# Exploring a minibinder against a Chloroflexota flavin oxidoreductase

The target is a flavin oxidoreductase from Chloroflexota: MSKENFVTEYRKTMSSFATGVTVVTTLDGNNYIHGMTANSFTSVSLDPPTVLVCIGHTRNTMTHVNNTNEFAINILSDKQKHIADYFAKEQTSEDENLELNWSIKFGSPYIEGAIAFLKANVVKKYNYGDHAIVLGEVQGIDTQKGNPLLYYHSNYLFVPNSS

The starting minibinder: VDMKEFKKALKETKKRAKKLKGGPLNVKIEFNADKKGDDSKANPGKLPSKKERQEALRLAIATVRELAKLGKDVTITVIFVPN

Here is the predicted structure of the unmutated complex.
């Protein structure tokens, strides 16, 4: 199998692992908000409470994480596919952005309507290949009721109606 | 509220938070685009610009962080609405 075919099969294989969808929010040097859609998120430890997210070396989010040593995770609801789409691409300084309502909690921006929020301080970063594994110790948590936005086979999906 | 009233609301939030003995303070502020002319009602449907939204959020973040250093549990929700 060629290298290109193997990478294609790798992506296809990984898409079989259903996940939620997050937006990683960070602040730049002027305290402006930036976001990156990600599903490469998981819990790491209970004591201390720790999560990780994998961030590509070239993403603006990586720069902001390096500069601030903090990030937040917004776990999206099933009503927030458009937010996931918006933050899935790099934003330029001149893009007219998606209009969002924000809550500022624990000194970090929370996307209104997200079903969960975690504020984290970076404790370790591990570079490998084209990404860094960024570990954050959780400093603040907020959980809301709602159904999650799901990602499976490269498609956004919703929790089936079980009534 | 416009930007001037927004800054005033943030100052009032600081005062309220400092008076509380404990417990969370949750504040919701509706933010509008800056108005041209005092009595203009001719601008329906204009939403705040990216720069206005970023500045409002920057100020709210700074306010929450200042209060957190004082041990205050404050949440500020900013809703962007047409003027």
């Amino acid at each position: 199998m060629s290298k290109e075919n193997f990478v294609t099969e790798y992506r296809k294989t990984m898409s079989s692992f259903a996940t939620g969808v997050t937006v990683v929010t960070t602040l730049d040097g002027n305290n402006y908000i930036h976001g990156m859609t990600a599903n490469s998120f998981t819990s790491v430890s209970l004591d201390p409470p720790t999560v990780l997210v994998c961030i590509g070396h070239t993403r603006n989010t990586m720069t902001h994480v390096n500069n601030t040593n903090e990030f937040a995770i917004n776990i999206l609801s099933d009503k927030q596919k458009h937010i996931a789409d918006y933050f899935a691409k790099e934003q330029t300084s001149e893009d007219e952005n998606l209009e969002l309502n924000w809550s500022i909690k624990f000194g970090s921006p929370y996307i209104e309507g997200a079903i969960a929020f975690l504020k984290a301080n970076v404790v370790k970063k591990y570079n490998y290949g084209d990404h860094a594994i960024v570990l954050g110790e959780v400093q603040g948590i907020d959980t809301q009721k709602g159904n999650p936005l799901l990602y499976y086979h490269s498609n956004y999906l919703f929790v089936p109606n079980s009534s | 509220v416009d930007m001037k009233e927004f800054k005033k609301a943030l100052k009032e939030t600081k005062k309220r938070a400092k008076k509380l003995k404990g417990g969370p303070l949750n504040v919701k502020i509706e933010f509008n685009a800056d108005k041209k002319g005092d009595d203009s009602k001719a601008n329906p449907g204009k939403l705040p610009s990216k720069k206005e939204r970023q500045e409002a959020l920057r100020l709210a973040i700074a306010t929450v962080r200042e209060l957190a250093k004082l041990g205050k549990d404050v949440t500020i929700t900013v809703i962007f609405v047409p003027n």

All structures and binding effects here are computed predictions, not experimental findings.

## 1. Ile76→Val

Should the Ile76→Val mutant be considered a downgrade from the starting design?

Result: No, it is predicted to be a lateral move. In the binder's second strand, residue 76 makes a backbone-to-backbone hydrogen bond with target Ile104. Valine keeps that bond, which may be why the shorter side chain is tolerated. The starting design stays.

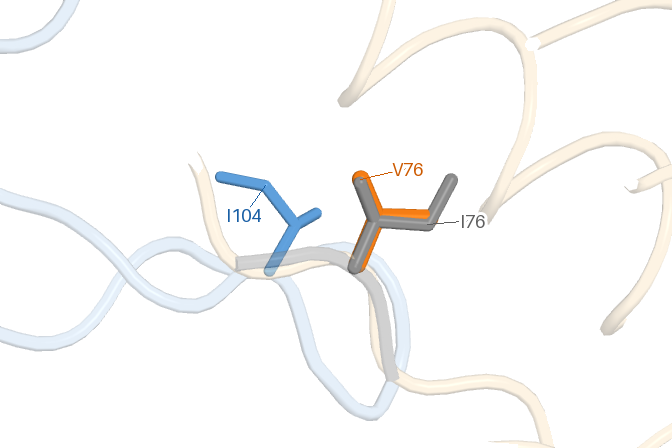
Ile76→Val beside target Ile104, with the old side chain gray, the new one orange and the target blue. Dashes in these pictures mark polar contacts in a single prediction; the discussion ignores those that don't recur across predictions.

## 2. Arg53→Gln

What is the expected binding outcome of Arg53→Gln?

Result: Probably unchanged binding. Arg53, in the binder's second helix, forms a salt bridge with target Glu96, whereas glutamine only brushes target Asn97 and Leu98. The bridge seems to contribute little, and the substitution is not kept.

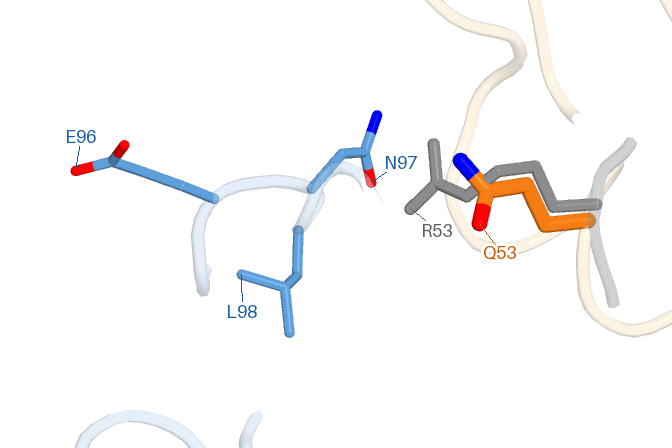
Arg53→Gln with target Glu96, Asn97 and Leu98.

## 3. Thr75→Glu

True or false: Thr75→Glu weakens binding to the target.

Result: False, predicted binding strengthens. Thr75, in the binder's second strand, rests against target Lys105. Glutamate preserves that contact and adds a salt bridge to the lysine, which plausibly outweighs bringing a negative charge near target Asp142. This mutant becomes the best design so far.

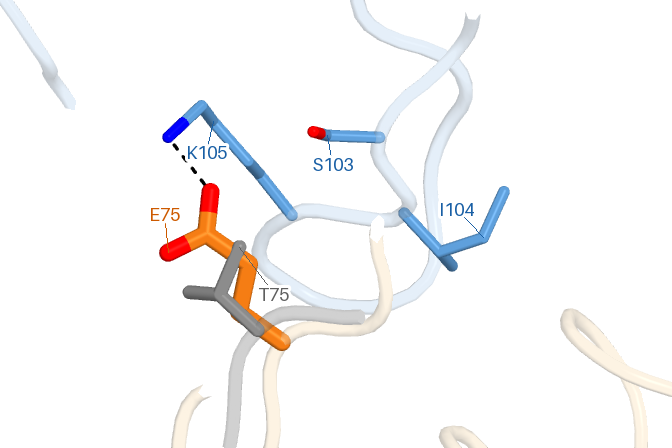
Thr75→Glu with target Ser103, Ile104 and Lys105.

## 4. Lys11→Glu

Is Lys11→Glu a step down from the best design so far?

Result: No, the prediction is about level. Position 11, in the binder's first helix, has no lasting contact with the target whichever charge it carries. Lysine stays.

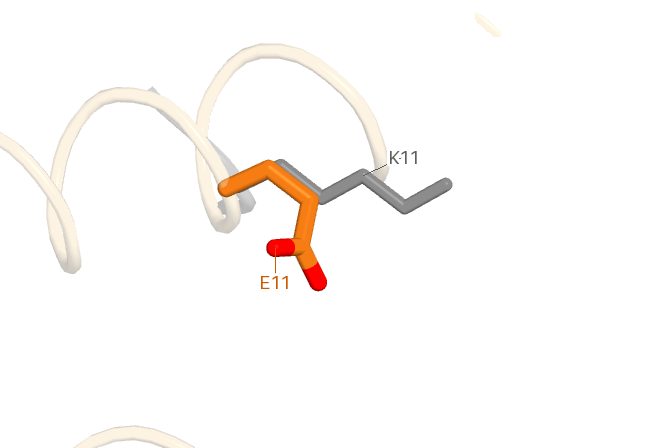
Lys11→Glu, with no target residue close enough to show.

## 5. Arg53→Gln alongside Glu75

What should we expect from Arg53→Gln now that the binder carries Glu75?

Result: Predicted binding is again unchanged. Here arginine only grazes target Asn97, and glutamine grazes Asn97 and Leu98. Binder Pro48 gains a backbone hydrogen bond to Asn97, while binder Gln54 settles against target Ile33 and bonds to its backbone. These additions bring no evident advantage, so arginine remains.

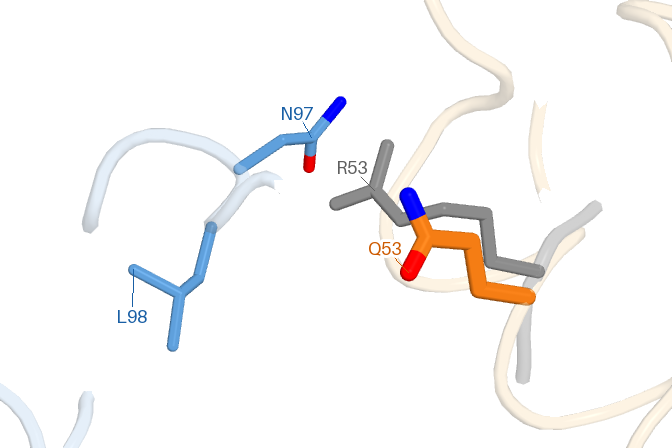
Arg53→Gln with target Asn97 and Leu98.

## 6. Arg53→Ala

True or false: Arg53→Ala makes a weaker binder.

Result: False; modelled binding hardly shifts. Alanine gives up the faint contact with target Asn97, and binder Pro48 and Gln54 gain the same contacts as in the previous mutant. Arg53 is retained, though its long, charged side chain appears dispensable.

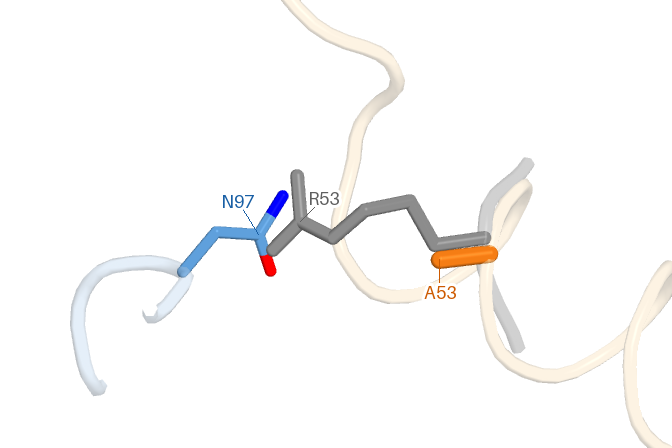
Arg53→Ala with target Asn97.

## 7. Ala60→Leu

Does Ala60→Leu count as a downgrade?

Result: Yes, a large predicted downgrade. Ala60, in the binder's second helix, just reaches target Ile104. Leucine presses against that residue, while binder Arg58 loses contact with target Asn31. More hydrophobic contact often helps, but here the bulk may keep the helix from seating properly. Alanine stays.

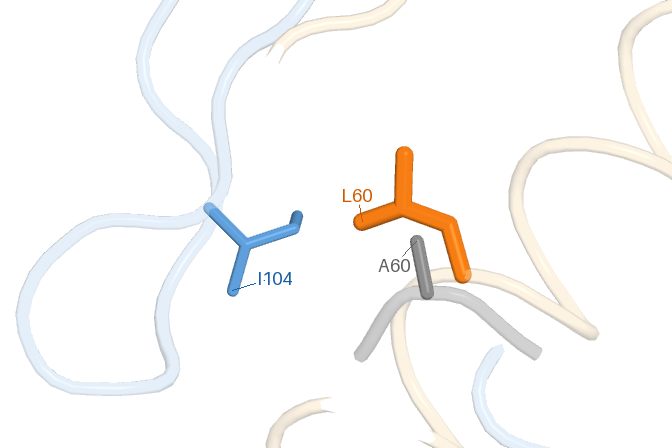
Ala60→Leu with target Ile104.

## 8. Phe80→Trp

How is Phe80→Trp expected to affect binding?

Result: Probably very little. In the binder's second strand, both residues hydrogen-bond through their backbone to target Asn101. Tryptophan's ring NH adds a bond to the backbone of target Leu100. Elsewhere, binder Lys50 bonds to the backbone of target Asp95, and binder Arg53 forms a salt bridge with target Glu99. The contacts do not explain why these gains bring no benefit, and Phe80 remains.

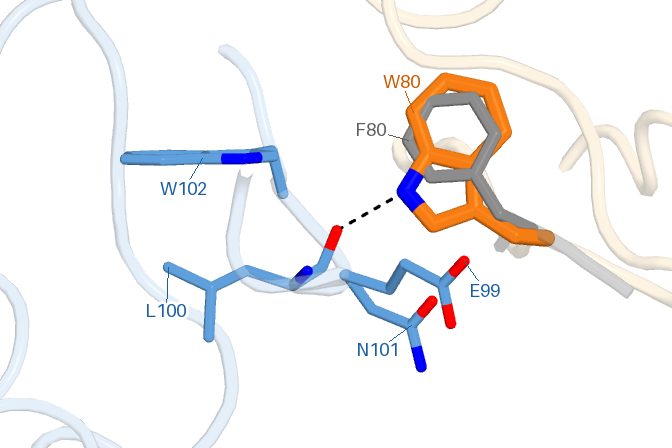
Phe80→Trp with target Glu99, Leu100, Asn101 and Trp102.

## 9. Ile79→Val

True or false: Ile79→Val loosens the binder's hold.

Result: False; computed binding is much the same. Either side chain on this binder strand lies against target Asn101, so valine seems large enough for the job. Binder Lys50 also picks up contact with target Glu96, but the substitution is not carried forward.

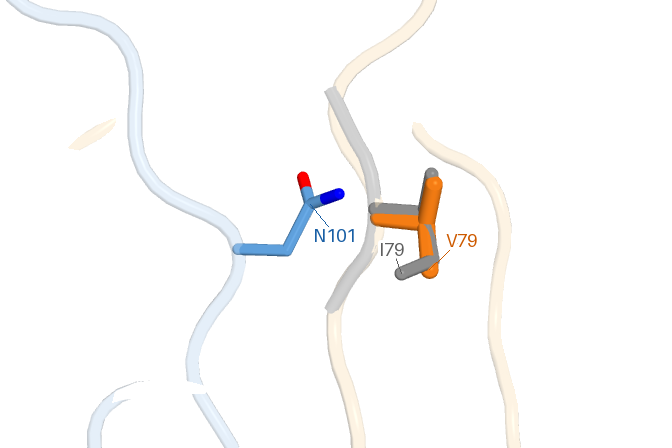
Ile79→Val with target Asn101.

## 10. Gln54→Val

Is the Gln54→Val mutant worse than the best design so far?

Result: No, it is predicted to be a sideways step. From the binder's second helix, valine leans on target Tyr32 as glutamine does. Binder Arg65 gains contact with target Leu27, while binder Lys50 loses its hydrogen bond to the backbone of target Thr92. Glutamine stays.

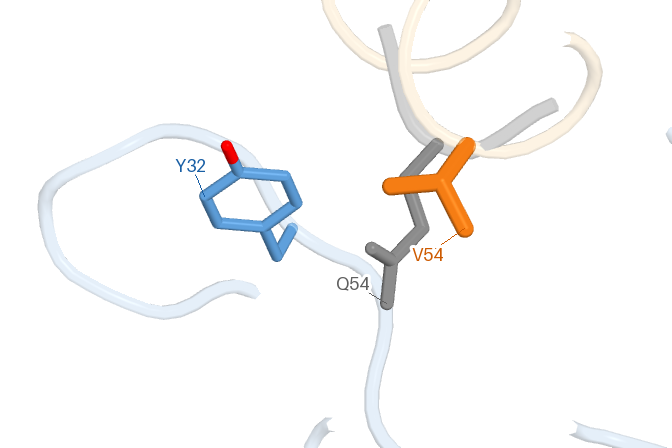
Gln54→Val with target Tyr32.

## 11. Ser40→Ala

What is the predicted effect of Ser40→Ala?

Result: Probably no change in binding. Neither residue in this binder loop engages the target consistently, so removing the hydroxyl costs no interface contact. Serine is kept.

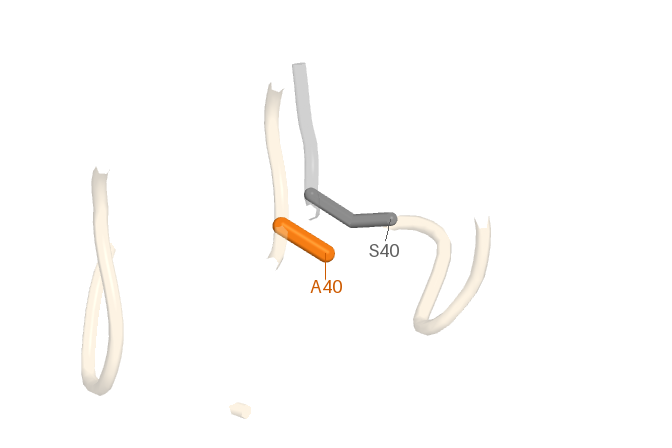
Ser40→Ala, with no target residue near enough to draw.

## 12. Ile61→Val

True or false: Ile61→Val reduces binding.

Result: False, the mutant is predicted to bind more strongly. Ile61, in the binder's second helix, sits against a hydrophobic patch of target Leu27, Ile33 and Ile104. Valine keeps these contacts and adds target Asn31, while binder Arg65 now reaches Leu27. Being one carbon smaller may let valine fit the patch more snugly. This mutant, which also carries Glu75, becomes the best design so far.

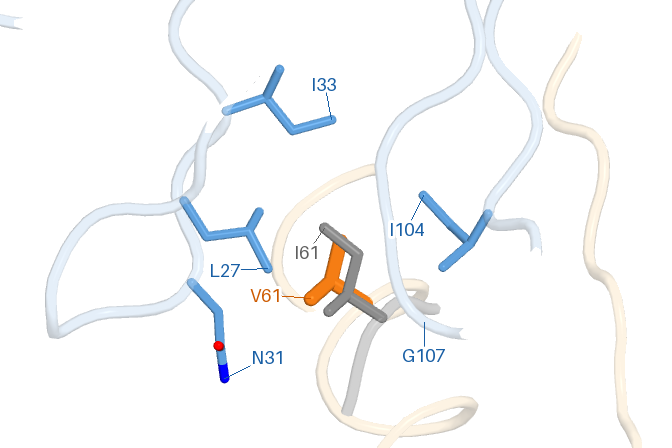
Ile61→Val with target Leu27, Asn31, Ile33, Ile104 and Gly107.

## 13. Val78→His

Should we regard Val78→His as a downgrade?

Result: Yes, predicted binding is far worse. Val78, in the binder's second strand, pairs backbone to backbone with target Trp102. Histidine loses that hydrogen bond and only skims target Trp102, Ser103 and Glu112. Binder Thr77 also lets go of Ser103 and Glu112, and binder Ile79 of target Asn101. Beta-branched valine suits a strand, and the larger, polar ring probably disturbs the pairing. Valine stays.

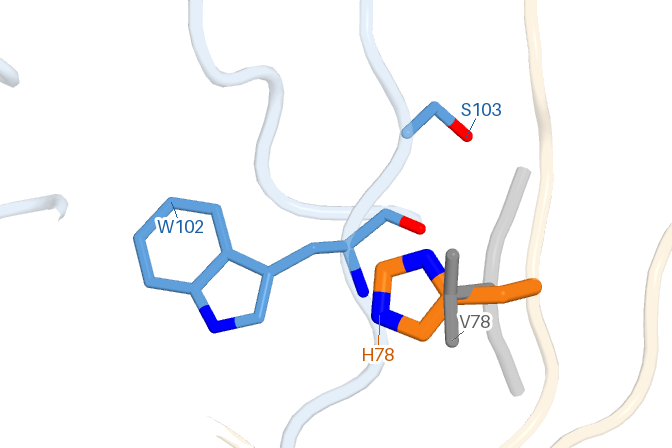
Val78→His with target Trp102 and Ser103.

## 14. Met3→Leu

What binding outcome is expected for Met3→Leu?

Result: Probably about the same binding. Neither side chain makes a persistent target contact from the binder's first helix. Binder Arg58 loses contact with target Asn30 at no apparent cost, and methionine is retained.

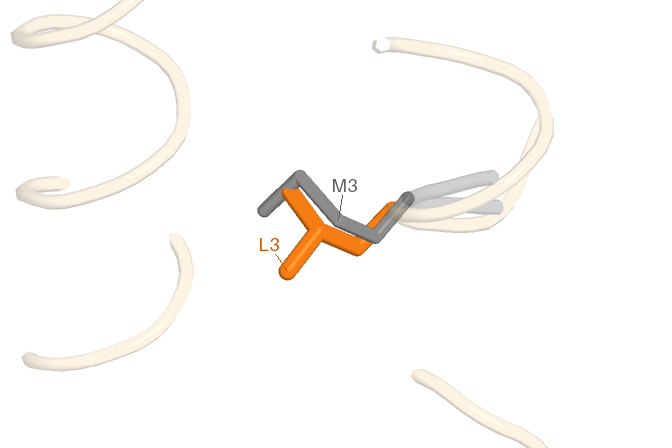
Met3→Leu, with no target residue close enough to appear.

## 15. Asn32→Thr

True or false: Asn32→Thr in the binder weakens the interaction.

Result: False; predicted binding scarcely moves. This binder loop position has no stable contact with the target before or after the substitution, which is set aside.

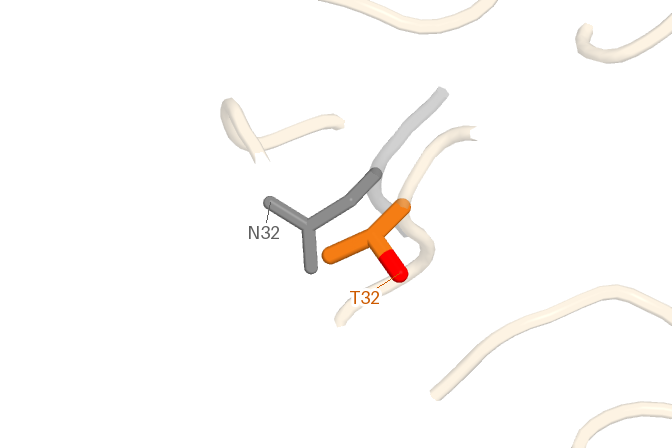
Asn32→Thr, with no target residue within drawing range.

## 16. Lys50→Arg

Is Lys50→Arg a setback for the best design so far?

Result: No, the two are modelled as roughly equal. Lys50, in the binder's second helix, now only brushes target Tyr86, Gln91 and Thr92. Arginine keeps the positive charge and brushes target Ser93 and Glu96 instead. Trading such marginal contacts seems to matter little, and lysine stays.

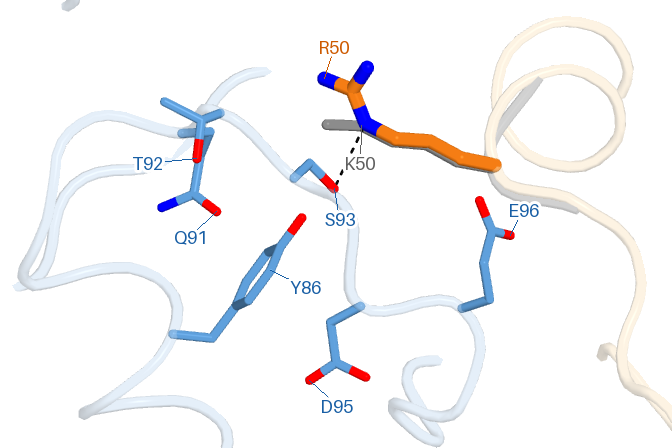
Lys50→Arg with target Tyr86, Gln91, Thr92, Ser93, Asp95 and Glu96.

## 17. Thr77→Asp

What is Thr77→Asp expected to do to binding?

Result: Probably diminish it. Thr77, in the binder's second strand, hydrogen-bonds to target Ser103 and rests against target Glu112. Aspartate keeps the bond but loses the Glu112 contact. Repulsion between the negative charges is a plausible cause, as is aspartate's poorer fit to strands. Threonine remains.

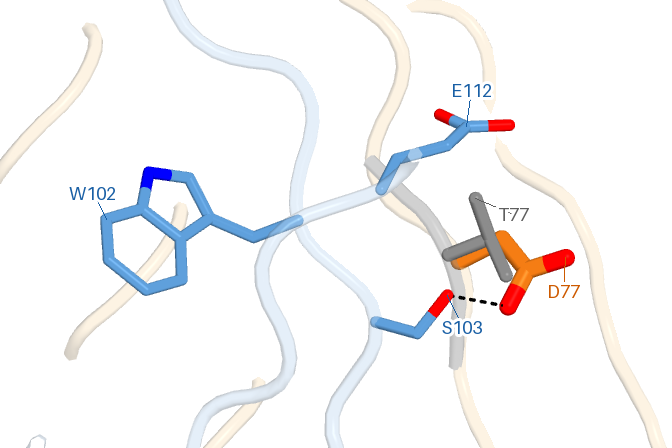
Thr77→Asp with target Trp102, Ser103 and Glu112.

## 18. Gln54→Arg

True or false: Gln54→Arg gives a weaker binder.

Result: False; computed binding holds about steady. Arginine lies against target Tyr32, as glutamine and valine do, suggesting that this ring accepts quite different partners. The substitution is not adopted.

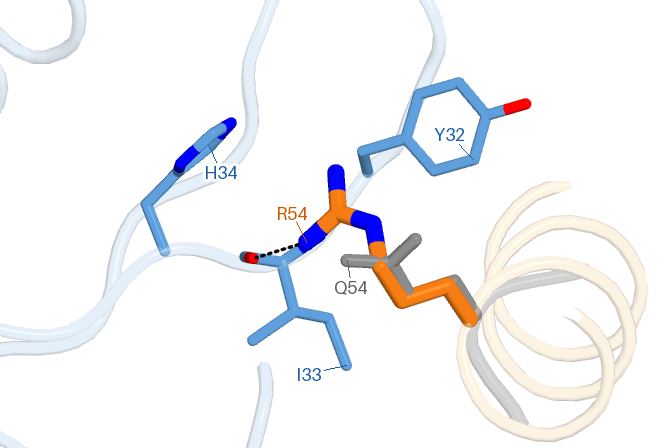
Gln54→Arg with target Tyr32, Ile33 and His34.

## What this target wants from a binder

The best design overall carries Thr75→Glu and Ile61→Val. It is predicted to bind better than the start, with a confidently modelled interface.

Its sequence: VDMKEFKKALKETKKRAKKLKGGPLNVKIEFNADKKGDDSKANPGKLPSKKERQEALRLAVATVRELAKLGKDVEITVIFVPN

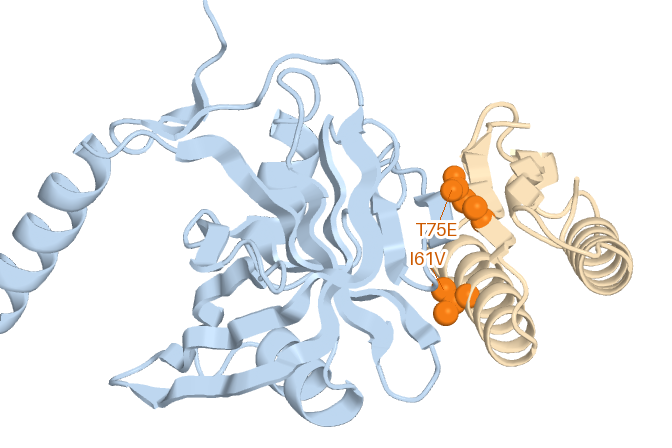
The final complex, with the target pale blue, the binder pale orange and the side chains from Ile61→Val and Thr75→Glu as orange spheres.

The predictions favor a binder strand that pairs with the target's own, with the backbones of binder Ile76, Val78 and Phe80 bonding to target Ile104, Trp102 and Asn101. Along that strand, they favor an acidic side chain at 75 facing target Lys105, a neutral threonine at 77 beside target Ser103 and Glu112, and a compact, beta-branched residue at 78.

On the binder's second helix, they favor modest size: alanine at 60, and valine at 61 against target Leu27, Ile33 and Ile104. Binder Leu57 and Val64 extend this hydrophobic face, binder Glu55 and Arg58 meet target Tyr32, and binder Arg65 forms a salt bridge with target Glu70, though no mutant tests these positions.

Binder positions 50, 53 and 54 tolerate the substitutions tried, as do those without target contacts. The changes to avoid, according to the predictions, are extra bulk at 60, a negative charge at 77 and a large polar ring at 78.